User: A glutamate on a target helix, met by both an arginine and a glutamine of the binder, marks this site on a DSBA-like thioredoxin domain-containing protein from Lactobacillus. The design is a 70-residue minibinder.

Target: MRMSFWMDYASPFCYIAFHKLTEAVKAVRIDQNKLDYNFRAFQIDPTATENPTQTRGEKLMQKDGLTQKQLHERFQNITEQARDAGLTINYANTLPVNTMKALRLTKWANDTQSNQKTAQLIDAIFKAYFVENQNIADNDVLVKLAKDAGLDDSSAKKILTSEEYKDVVIEDENDLANRNADAVPYFEIGHYHDEGVPTKEALIEAINNLIYQKAN

Starting design: SLLGNDEELIARFDRYIPENTAKTRVRLADLEARLEAAGGTDPDLVKQVDRARFRLKAYALQAKLFNAML

Predicted complex (target, then binder):
């Protein structure tokens, strides 16, 4: 039984949606061997730098001439949405960067590792970006996150210093476009498919329907 | 200007999408011609045509989402 989730690490809505998916899976008491996570990639900005010199807040204040108070107001909606989902993010302090390396590492983990380790890696990368405000295009950062998720750090380093899984990321983007989706996050869980951040209850229902459909 | 970094980022993205869209359209036209020459049903060429068409749609979606993020 496959749950497909298209995401980019640059999107705070993808972080919120991933967190809700994680909570929904925990709430559904099923045989773990019946769930198969398919984490799909979509880069919002494939031209982003790997070497940021400014936070998101600094870039926006420079661009629009905002005070700190105005900047806080600009990000209040997304910060409140994250907090309502149980996440405390530091969005203004994020370092906008290229996400190809993080997505390639995620595709490798999804292809070769357990669902649990892959989900731990994804959570660690989102947290590193949105909460700890680290550079998730930095190889040393990504290797440490992989190791902390229980993945082999030698193998992670080999992926990051190669071009492996780049074409898989591109095909994930093409596959989303084939679905005529208009946004990330985007979910496919059995007959359930939709873009945006679902409720936890909608995800629980979709997962339960997937299980019931397979049993029949 | 004070916004030089953001202006350059937008300009780089605005070159990336049209340039890669144009390259993909040329490749798609070549693949379509080759598919027709092979009788229209070669499964490898059909797959390559489909991937090129979806790549064009993916560039359009990237542009939409990037502009929404600005």
């Amino acid at each position: 039984m496959r749950m497909s989730f298209w995401m980019d690490y640059a999107s705070p809505f993808c972080y919120i949606a991933f967190h809700k998916l994680t909570e929904a899976v925990k709430a559904v008491r099923i045989d773990q061997n019946k769930l198969d996570y398919n984490f799909r990639a979509f880069q919002i900005d494939p031209t982003a730098t790997e070497n940021p010199t400014q936070t998101r807040g600094e870039k926006l204040m420079q661009k629009d001439g905002l005070t700190q108070k105005q900047l806080h107001e600009r990000f209040q909606n997304i910060t409140e949405q994250a907090r309502d989902a149980g996440l405390t993010i530091n969005y203004a302090n994020t370092l906008p960067v290229n996400t190809m390396k993080a997505l390639r590492l995620t595709k490798w983990a999804n292809d070769t590792q357990s669902n649990q380790k892959t989900a731990q890696l994804i959570d660690a990368i989102f947290k590193a970006y949105f909460v700890e405000n680290q550079n998730i295009a930095d190889n040393d950062v990504l290797v440490k996150l992989a190791k902390d998720a229980g993945l082999d750090d030698s193998s992670a380093k080999k992926i990051l210093t190669s071009e492996e899984y780049k074409d898989v990321v591109i095909e994930d983007e093409n596959d989303l476009a084939n679905r005529n989706a208009d946004a990330v996050p985007y979910f496919e869980i059995g007959h359930y498919h939709d873009e945006g951040v679902p409720t936890k209850e909608a995800l629980i229902e979709a997962i339960n329907n997937l299980i019931y459909q397979k049993a029949n | 200007s004070l916004l030089g970094n953001d202006e350059e980022l937008i300009a780089r993205f605005d070159r990336y999408i049209p340039e890669n869209t144009a390259k993909t359209r040329v490749r798609l036209a070549d693949l379509e011609a080759r598919l027709e020459a092979a009788g229209g049903t070669d499964p490898d060429l059909v797959k390559q045509v489909d991937r090129a068409r979806f790549r064009l749609k993916a560039y359009a979606l990237q542009a939409k989402l990037f502009n929404a993020m600005l």

How do the two fit together?

Expert: Structures and binding effects alike are predicted, not measured, and may be mistaken. That glutamate is target E173, and its partners are R55 and Q62 on the binder's second helix. From the same helix, L61 and L65 rest against target F42. The binder's first helix lies along the target loop running from D45 to T47.

User: What does L56I do in the binder's second helix?

Expert: It is predicted to bind better. Neither leucine nor isoleucine keeps a contact with the target here, so the benefit is presumably indirect. Binder R12 gains a hydrogen bond to target T47, though how the branched side chain would bring that about is unclear. L56I is carried forward in the best design so far.

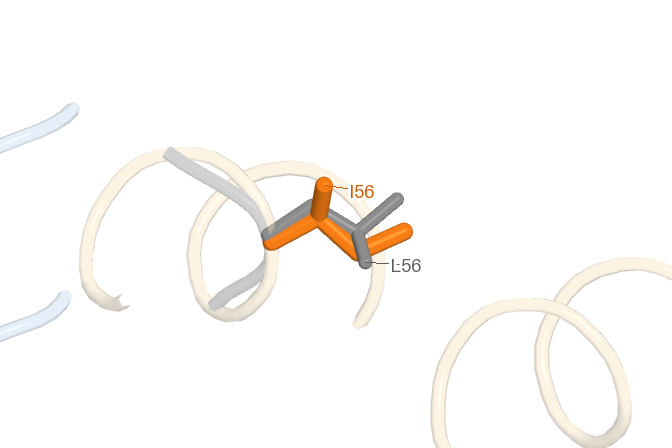
Binder L56I, with the old side chain gray and the new one orange; target residues, blue in close-ups, are too distant to appear here. Only one of the repeated predictions is pictured each time, with dashes for its possible hydrogen bonds; only those that persist from model to model count as bonds in the text.

User: What about L3F+R55A, in the binder's opening loop and second helix?

Expert: The pair is predicted to bind far worse and is dropped. Binder L3 only grazes target R56, but R55 forms a salt bridge with target E173, lies against I170 and N174, and hydrogen bonds to N174 and the I170 backbone. The variant cannot be placed reliably on the target. Alanine's lack of reach and charge is a plausible cause, although L3F may contribute.

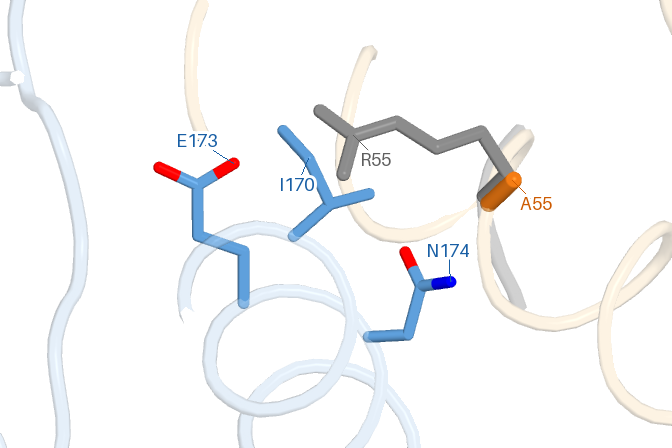
Binder R55A beside target I170, E173 and N174.

User: And the neighboring substitutions F54K+R55T?

Expert: They are computed to be unfavorable and are not kept. Lysine at binder position 54 rests on target N174 and N178, as phenylalanine does. Threonine at 55 still hydrogen bonds to N174 but loses I170 and the salt bridge with E173. New contacts elsewhere, including a salt bridge from binder D6 to target K63, apparently fail to compensate.

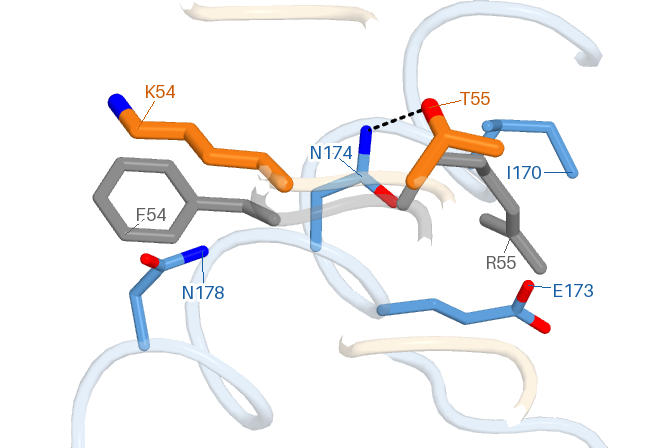
Binder F54K+R55T with target I170, E173, N174 and N178.

User: How does R12E+R55K fare, with a substitution in each helix?

Expert: It is far less likely to bind, by the model, so both arginines stay. Glutamate at binder position 12 still touches target T47 but loses arginine's hydrogen bonds to it. Lysine at 55 merely brushes target I170 and N174, with no salt bridge to E173, and the binder's opening loop loses contacts too. Positive charge alone seems unable to reproduce the bonds of arginine's broad, flat tip, though the penalty belongs to the pair.

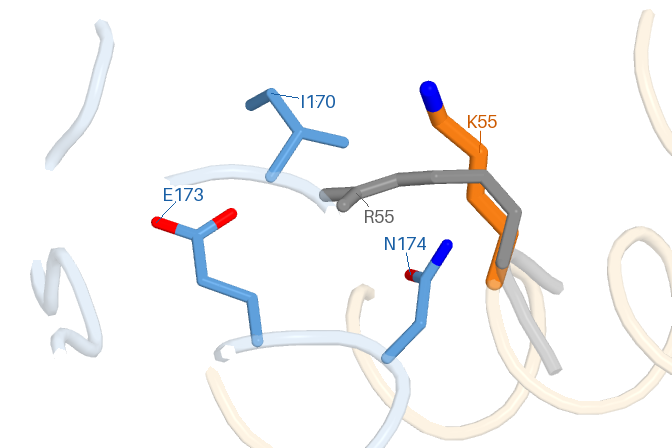
Binder R55K near target I170, E173 and N174.

User: What happens with D14N in the first helix?

Expert: It is predicted to be neutral and is not adopted. Neither aspartate nor asparagine has a lasting target contact, which may be why removing this charge makes little difference.

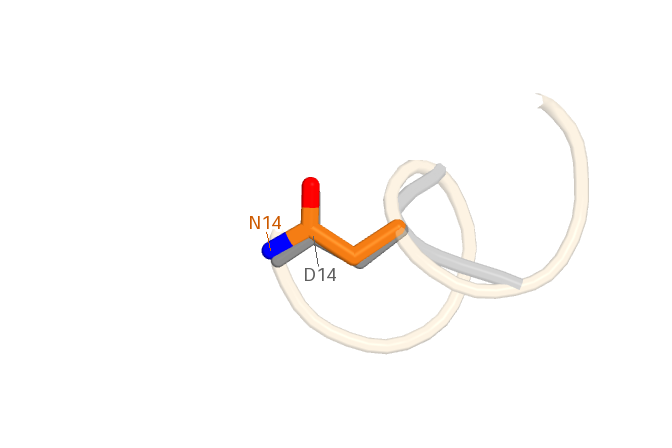
Binder D14N, with no target residue near enough to draw.

User: What does R55E do by itself?

Expert: It is predicted to be strongly deleterious. The binder's new glutamate scarcely reaches target N174, and the bonds to I170, E173 and N174 disappear. A negative side chain near target E173 probably replaces attraction with repulsion. This trial isolates position 55, and arginine remains there.

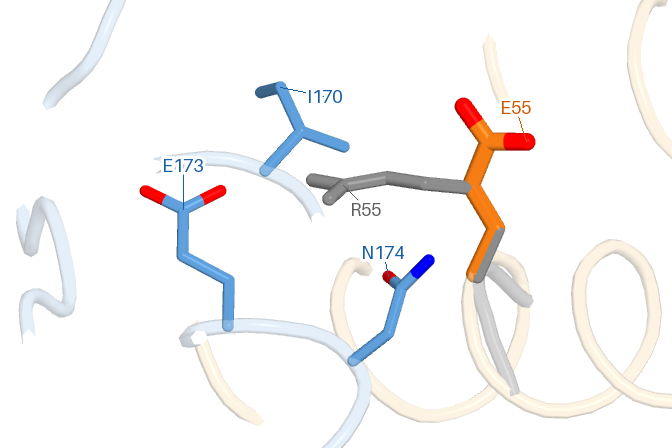
Binder R55E alongside target I170, E173 and N174.

User: Further along that helix, how does L61K compare?

Expert: It is predicted to bind worse, so leucine stays. Binder L61 sits against target F42, L176 and D182. Lysine keeps F42 and L176, adds A177, hydrogen bonds to the A181 backbone and forms a salt bridge with D182. Those additions look attractive, but stripping water from a charged group in this partly nonpolar spot may cost more than they return.

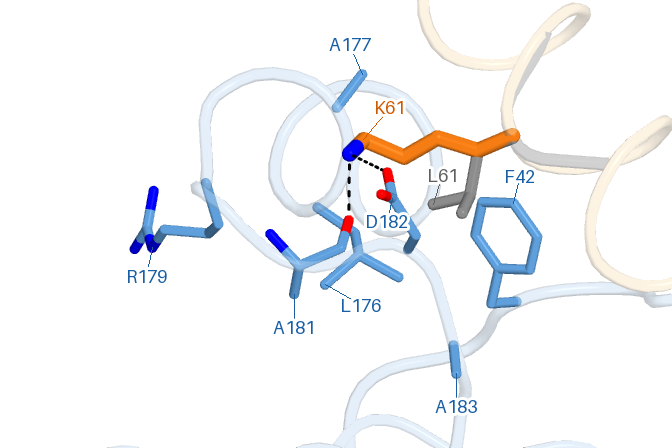
Binder L61K among target F42, L176, A177, R179, A181, D182 and A183.

User: What is the outcome for F13S+L65H, one in each binder helix?

Expert: The combination is computed to be highly unfavorable and is set aside. Beforehand, binder F13 lies against target D45, while L65 covers a nonpolar patch of target F42, I44, A183 and V184. Afterward, there is no dependable bound arrangement to inspect. Making both side chains polar plausibly weakens the packing, but their effects cannot be separated.

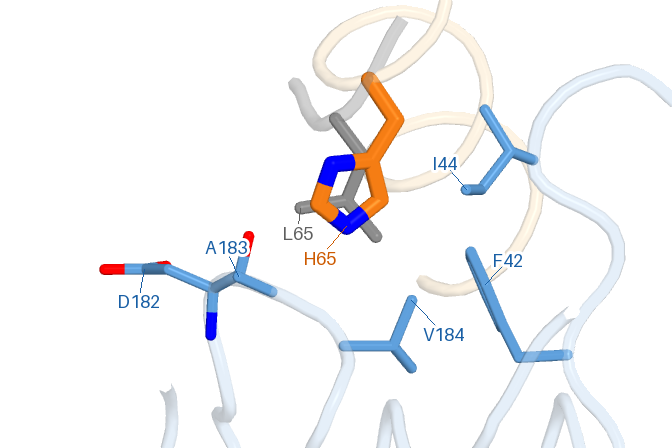
Binder L65H with target F42, I44, D182, A183 and V184.

User: And A22P+R25Q, both in the first helix?

Expert: This variant is predicted to bind far worse and is discarded. Neither position holds a target contact before or after. Yet binder L2 loses its contacts with target R56 and Y91, and binder R12 loses a hydrogen bond to target T47. Proline interrupts helical backbone bonding, so a disturbed helix is one possible explanation, with R25Q's share unknown.

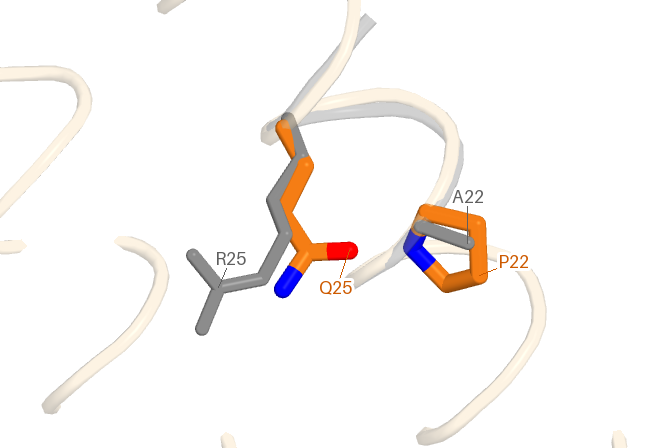
Binder A22P+R25Q, with no target residue within drawing range.

User: What does D6A do in the opening loop?

Expert: It is about as likely to bind, by the model, and is not carried forward. Alanine gives up the salt bridge from binder D6 to target K59. Other contacts rearrange: binder L2 trades target R56 and Y91 for a backbone hydrogen bond to target Q62, binder I10 meets target K63, and binder R12 loses a hydrogen bond to T47. This end of the binder seems to have comparable ways of settling.

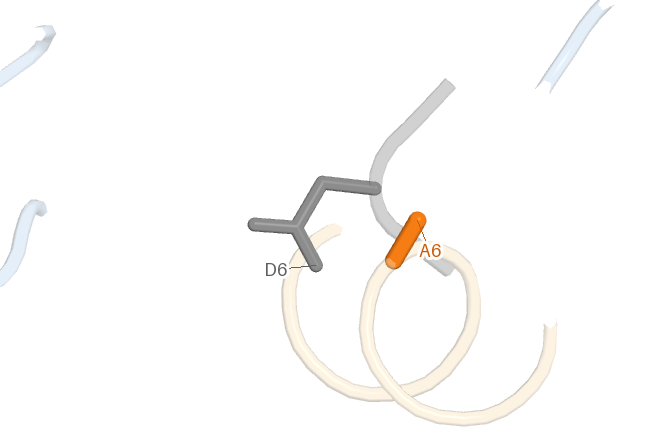
Binder D6A, with the old binder overlaid on the new pose and no target residue close enough to show.

User: How about R12T+L61W?

Expert: It is predicted to be strongly deleterious, and neither substitution is kept. Binder R12 normally hydrogen bonds to target T47, and L61 fits against target F42, L176 and D182. The variant's position on the target is too uncertain to assign new contacts. Threonine may be too short for the first role, tryptophan too bulky for the second, or both.

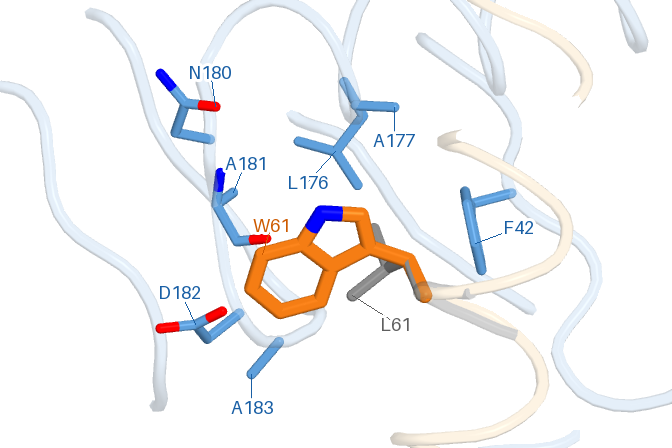
Binder L61W, overlaid on the earlier design's pose, with target F42, L176, A177, N180, A181, D182 and A183.

User: What comes of R55Y+L65I in the second helix?

Expert: By the model, the pair is far less likely to bind, so the best design so far stands. No trustworthy placement emerges. Tyrosine lacks the charge that binder R55 offers target E173, and isoleucine branches closer to the backbone than leucine, possibly altering the fit against target F42, I44, A183 and V184. Earlier trials make position 55 a suspect without clearing L65I.

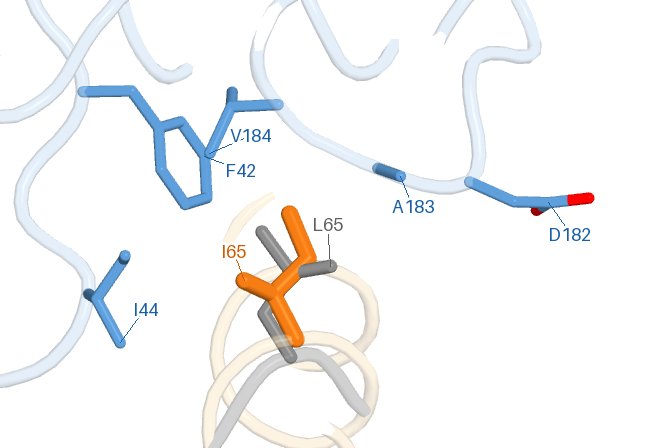
Binder L65I next to target F42, I44, D182, A183 and V184.

User: And L3V+K57H, in the opening loop and second helix?

Expert: Together they are computed to be unfavorable and are left out. Binder L3 skims target R56, whereas valine has no persistent contact. Binder K57 lightly touches target A177 and N180, and histidine retains only the touch on A177. Such faint contacts do not really explain the result.

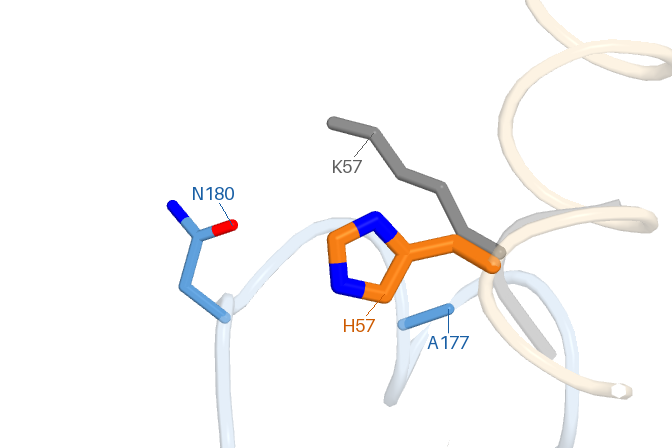
Binder K57H near target A177 and N180.

User: How does L9S+F54N do, again with one in each helix?

Expert: It is predicted to be beneficial. Binder L9 only brushes target D45 and T47, and serine holds no contact there. Asparagine at 54 rests against target N174 and N178, just as phenylalanine does, while binder R12 loses a hydrogen bond to T47. An amide may suit those polar asparagines better than an aromatic ring, but the contacts show no clear gain and neither substitution can take sole credit. Both join L56I in the best design so far.

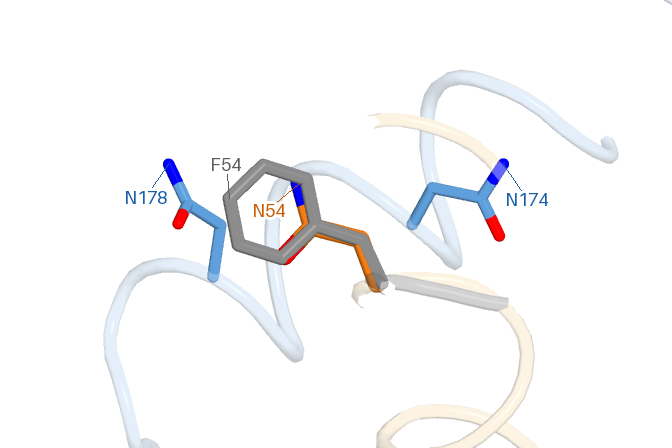
Binder F54N beside target N174 and N178.

User: On that background, what does N5S do in the opening loop?

Expert: It is predicted to bind about equally well and is not retained. Asparagine and serine both make only glancing contact with target K63, so shortening this polar side chain appears to change little.

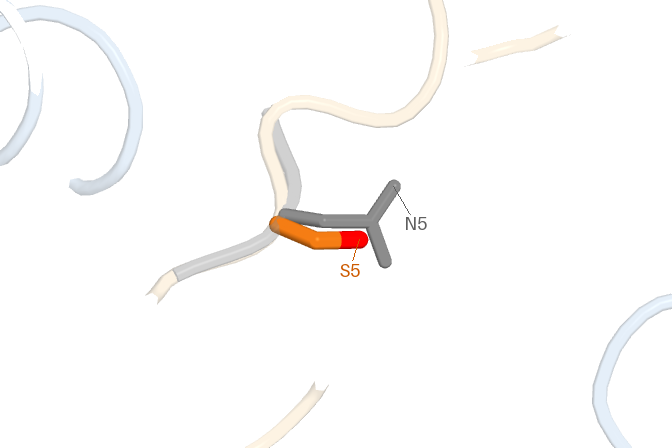
Binder N5S, with no target residue close enough to include.

User: What about N5L at the same position?

Expert: This is also computed to be neutral, and asparagine stays. Leucine grazes target K63 in the same way, while binder L2 loses its contact with target Y91. Position 5 seems to tolerate polar and nonpolar side chains alike.

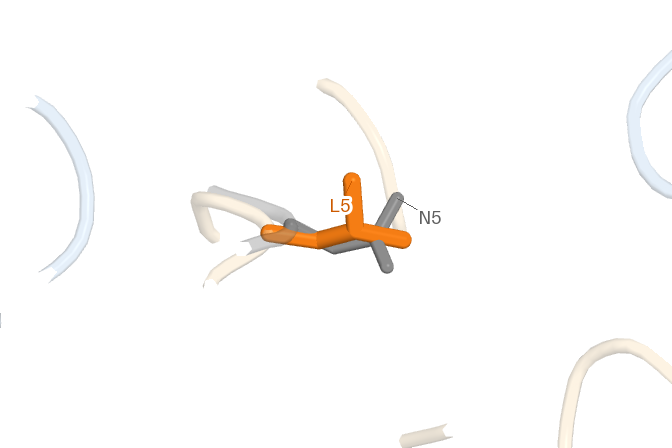
Binder N5L, with the target's residues too far away to draw.

User: What does L65W do in the second helix?

Expert: It is predicted to bind worse, so leucine is retained. In the best design so far, binder L65 touches target F42, I44 and A183. Tryptophan keeps I44 and A183 but exchanges F42 for V184. Binder L2 also leaves target Y91, and binder K57 leaves target A177. The large ring may fit this patch less snugly and nudge the binder out of position.

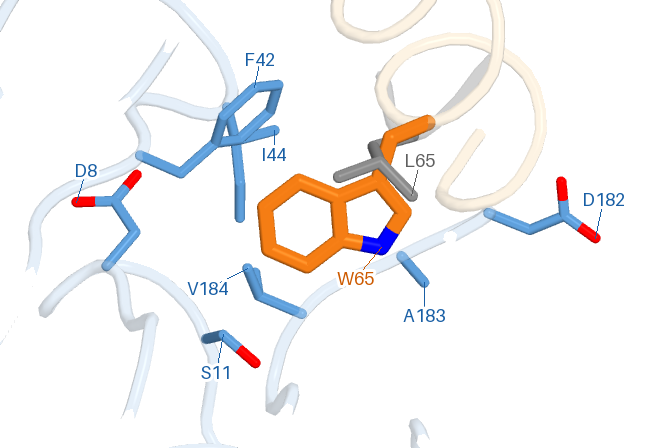
Binder L65W among target D8, S11, F42, I44, D182, A183 and V184.

User: And F13T+L61I in the binder's two helices?

Expert: The pair is predicted to be deleterious and is not taken up. Threonine only skims target D45 and T47, whereas binder F13 rests on D45. Isoleucine at 61 keeps target F42 and D182 but swaps L176 for A177. Binder R12 gains bonds to target D45 and T47, and binder D6 meets target K59, while binder L2 loses target I78 and Y91. Poorer packing at either substituted position could outweigh the gains.

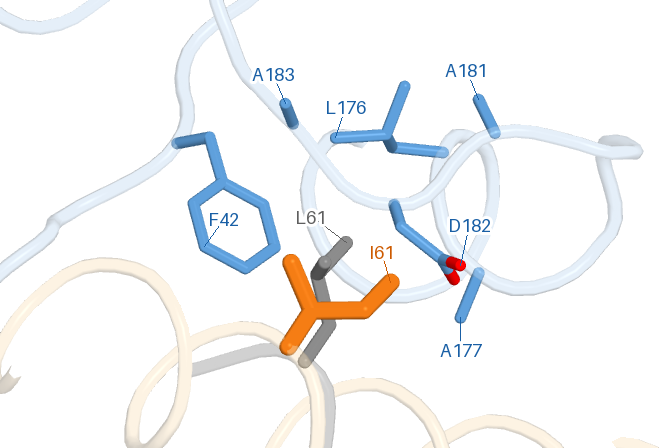
Binder L61I with target F42, L176, A177, A181, D182 and A183.

User: Which design ranks highest overall?

Expert: The one carrying L9S+F54N+L56I. It is predicted to bind far better than the starting design, and its interface is modelled with confidence.

Final design: SLLGNDEESIARFDRYIPENTAKTRVRLADLEARLEAAGGTDPDLVKQVDRARNRIKAYALQAKLFNAML

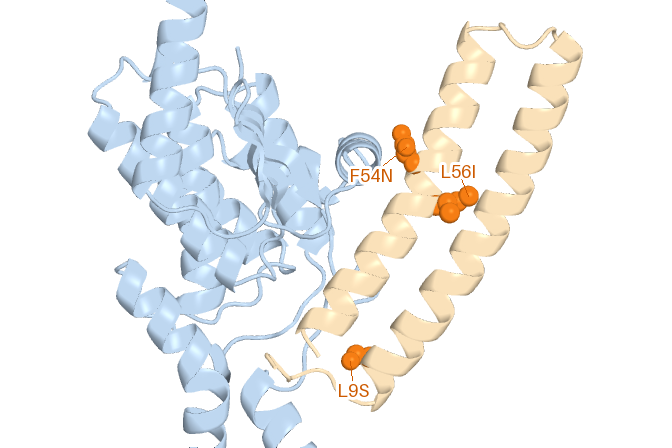
The final complex, with the target pale blue, the binder pale orange and the side chains of L9S+F54N+L56I as orange spheres.

User: What does this target want from a binder?

Expert: The predictions favor arginine at binder position 55, where it pairs with target E173 and hydrogen bonds to I170 and N174. They also favor leucines at 61 and 65, covering the nonpolar surface around target F42. Single substitutions support all three positions. Binder R12 against target T47 and binder F13 against target D45 look worth keeping, though that evidence comes only from paired substitutions.

Binder Q62 bonds to target E173 and the Q43 backbone, binder K64 pairs with target D182, and binder Y16, F66 and M69 line the target loop from I44 to T47. These belong to the modelled interface, but no trial tests them.

Isoleucine at binder position 56 is favored, as is serine at 9 together with asparagine at 54, while positions 5, 6 and 14 tolerate the substitutions tried. The predictions argue against replacing R55, whose charge reversal is costly on its own, and against lysine at 61, tryptophan's bulk at 65 and, less certainly, proline within the first helix.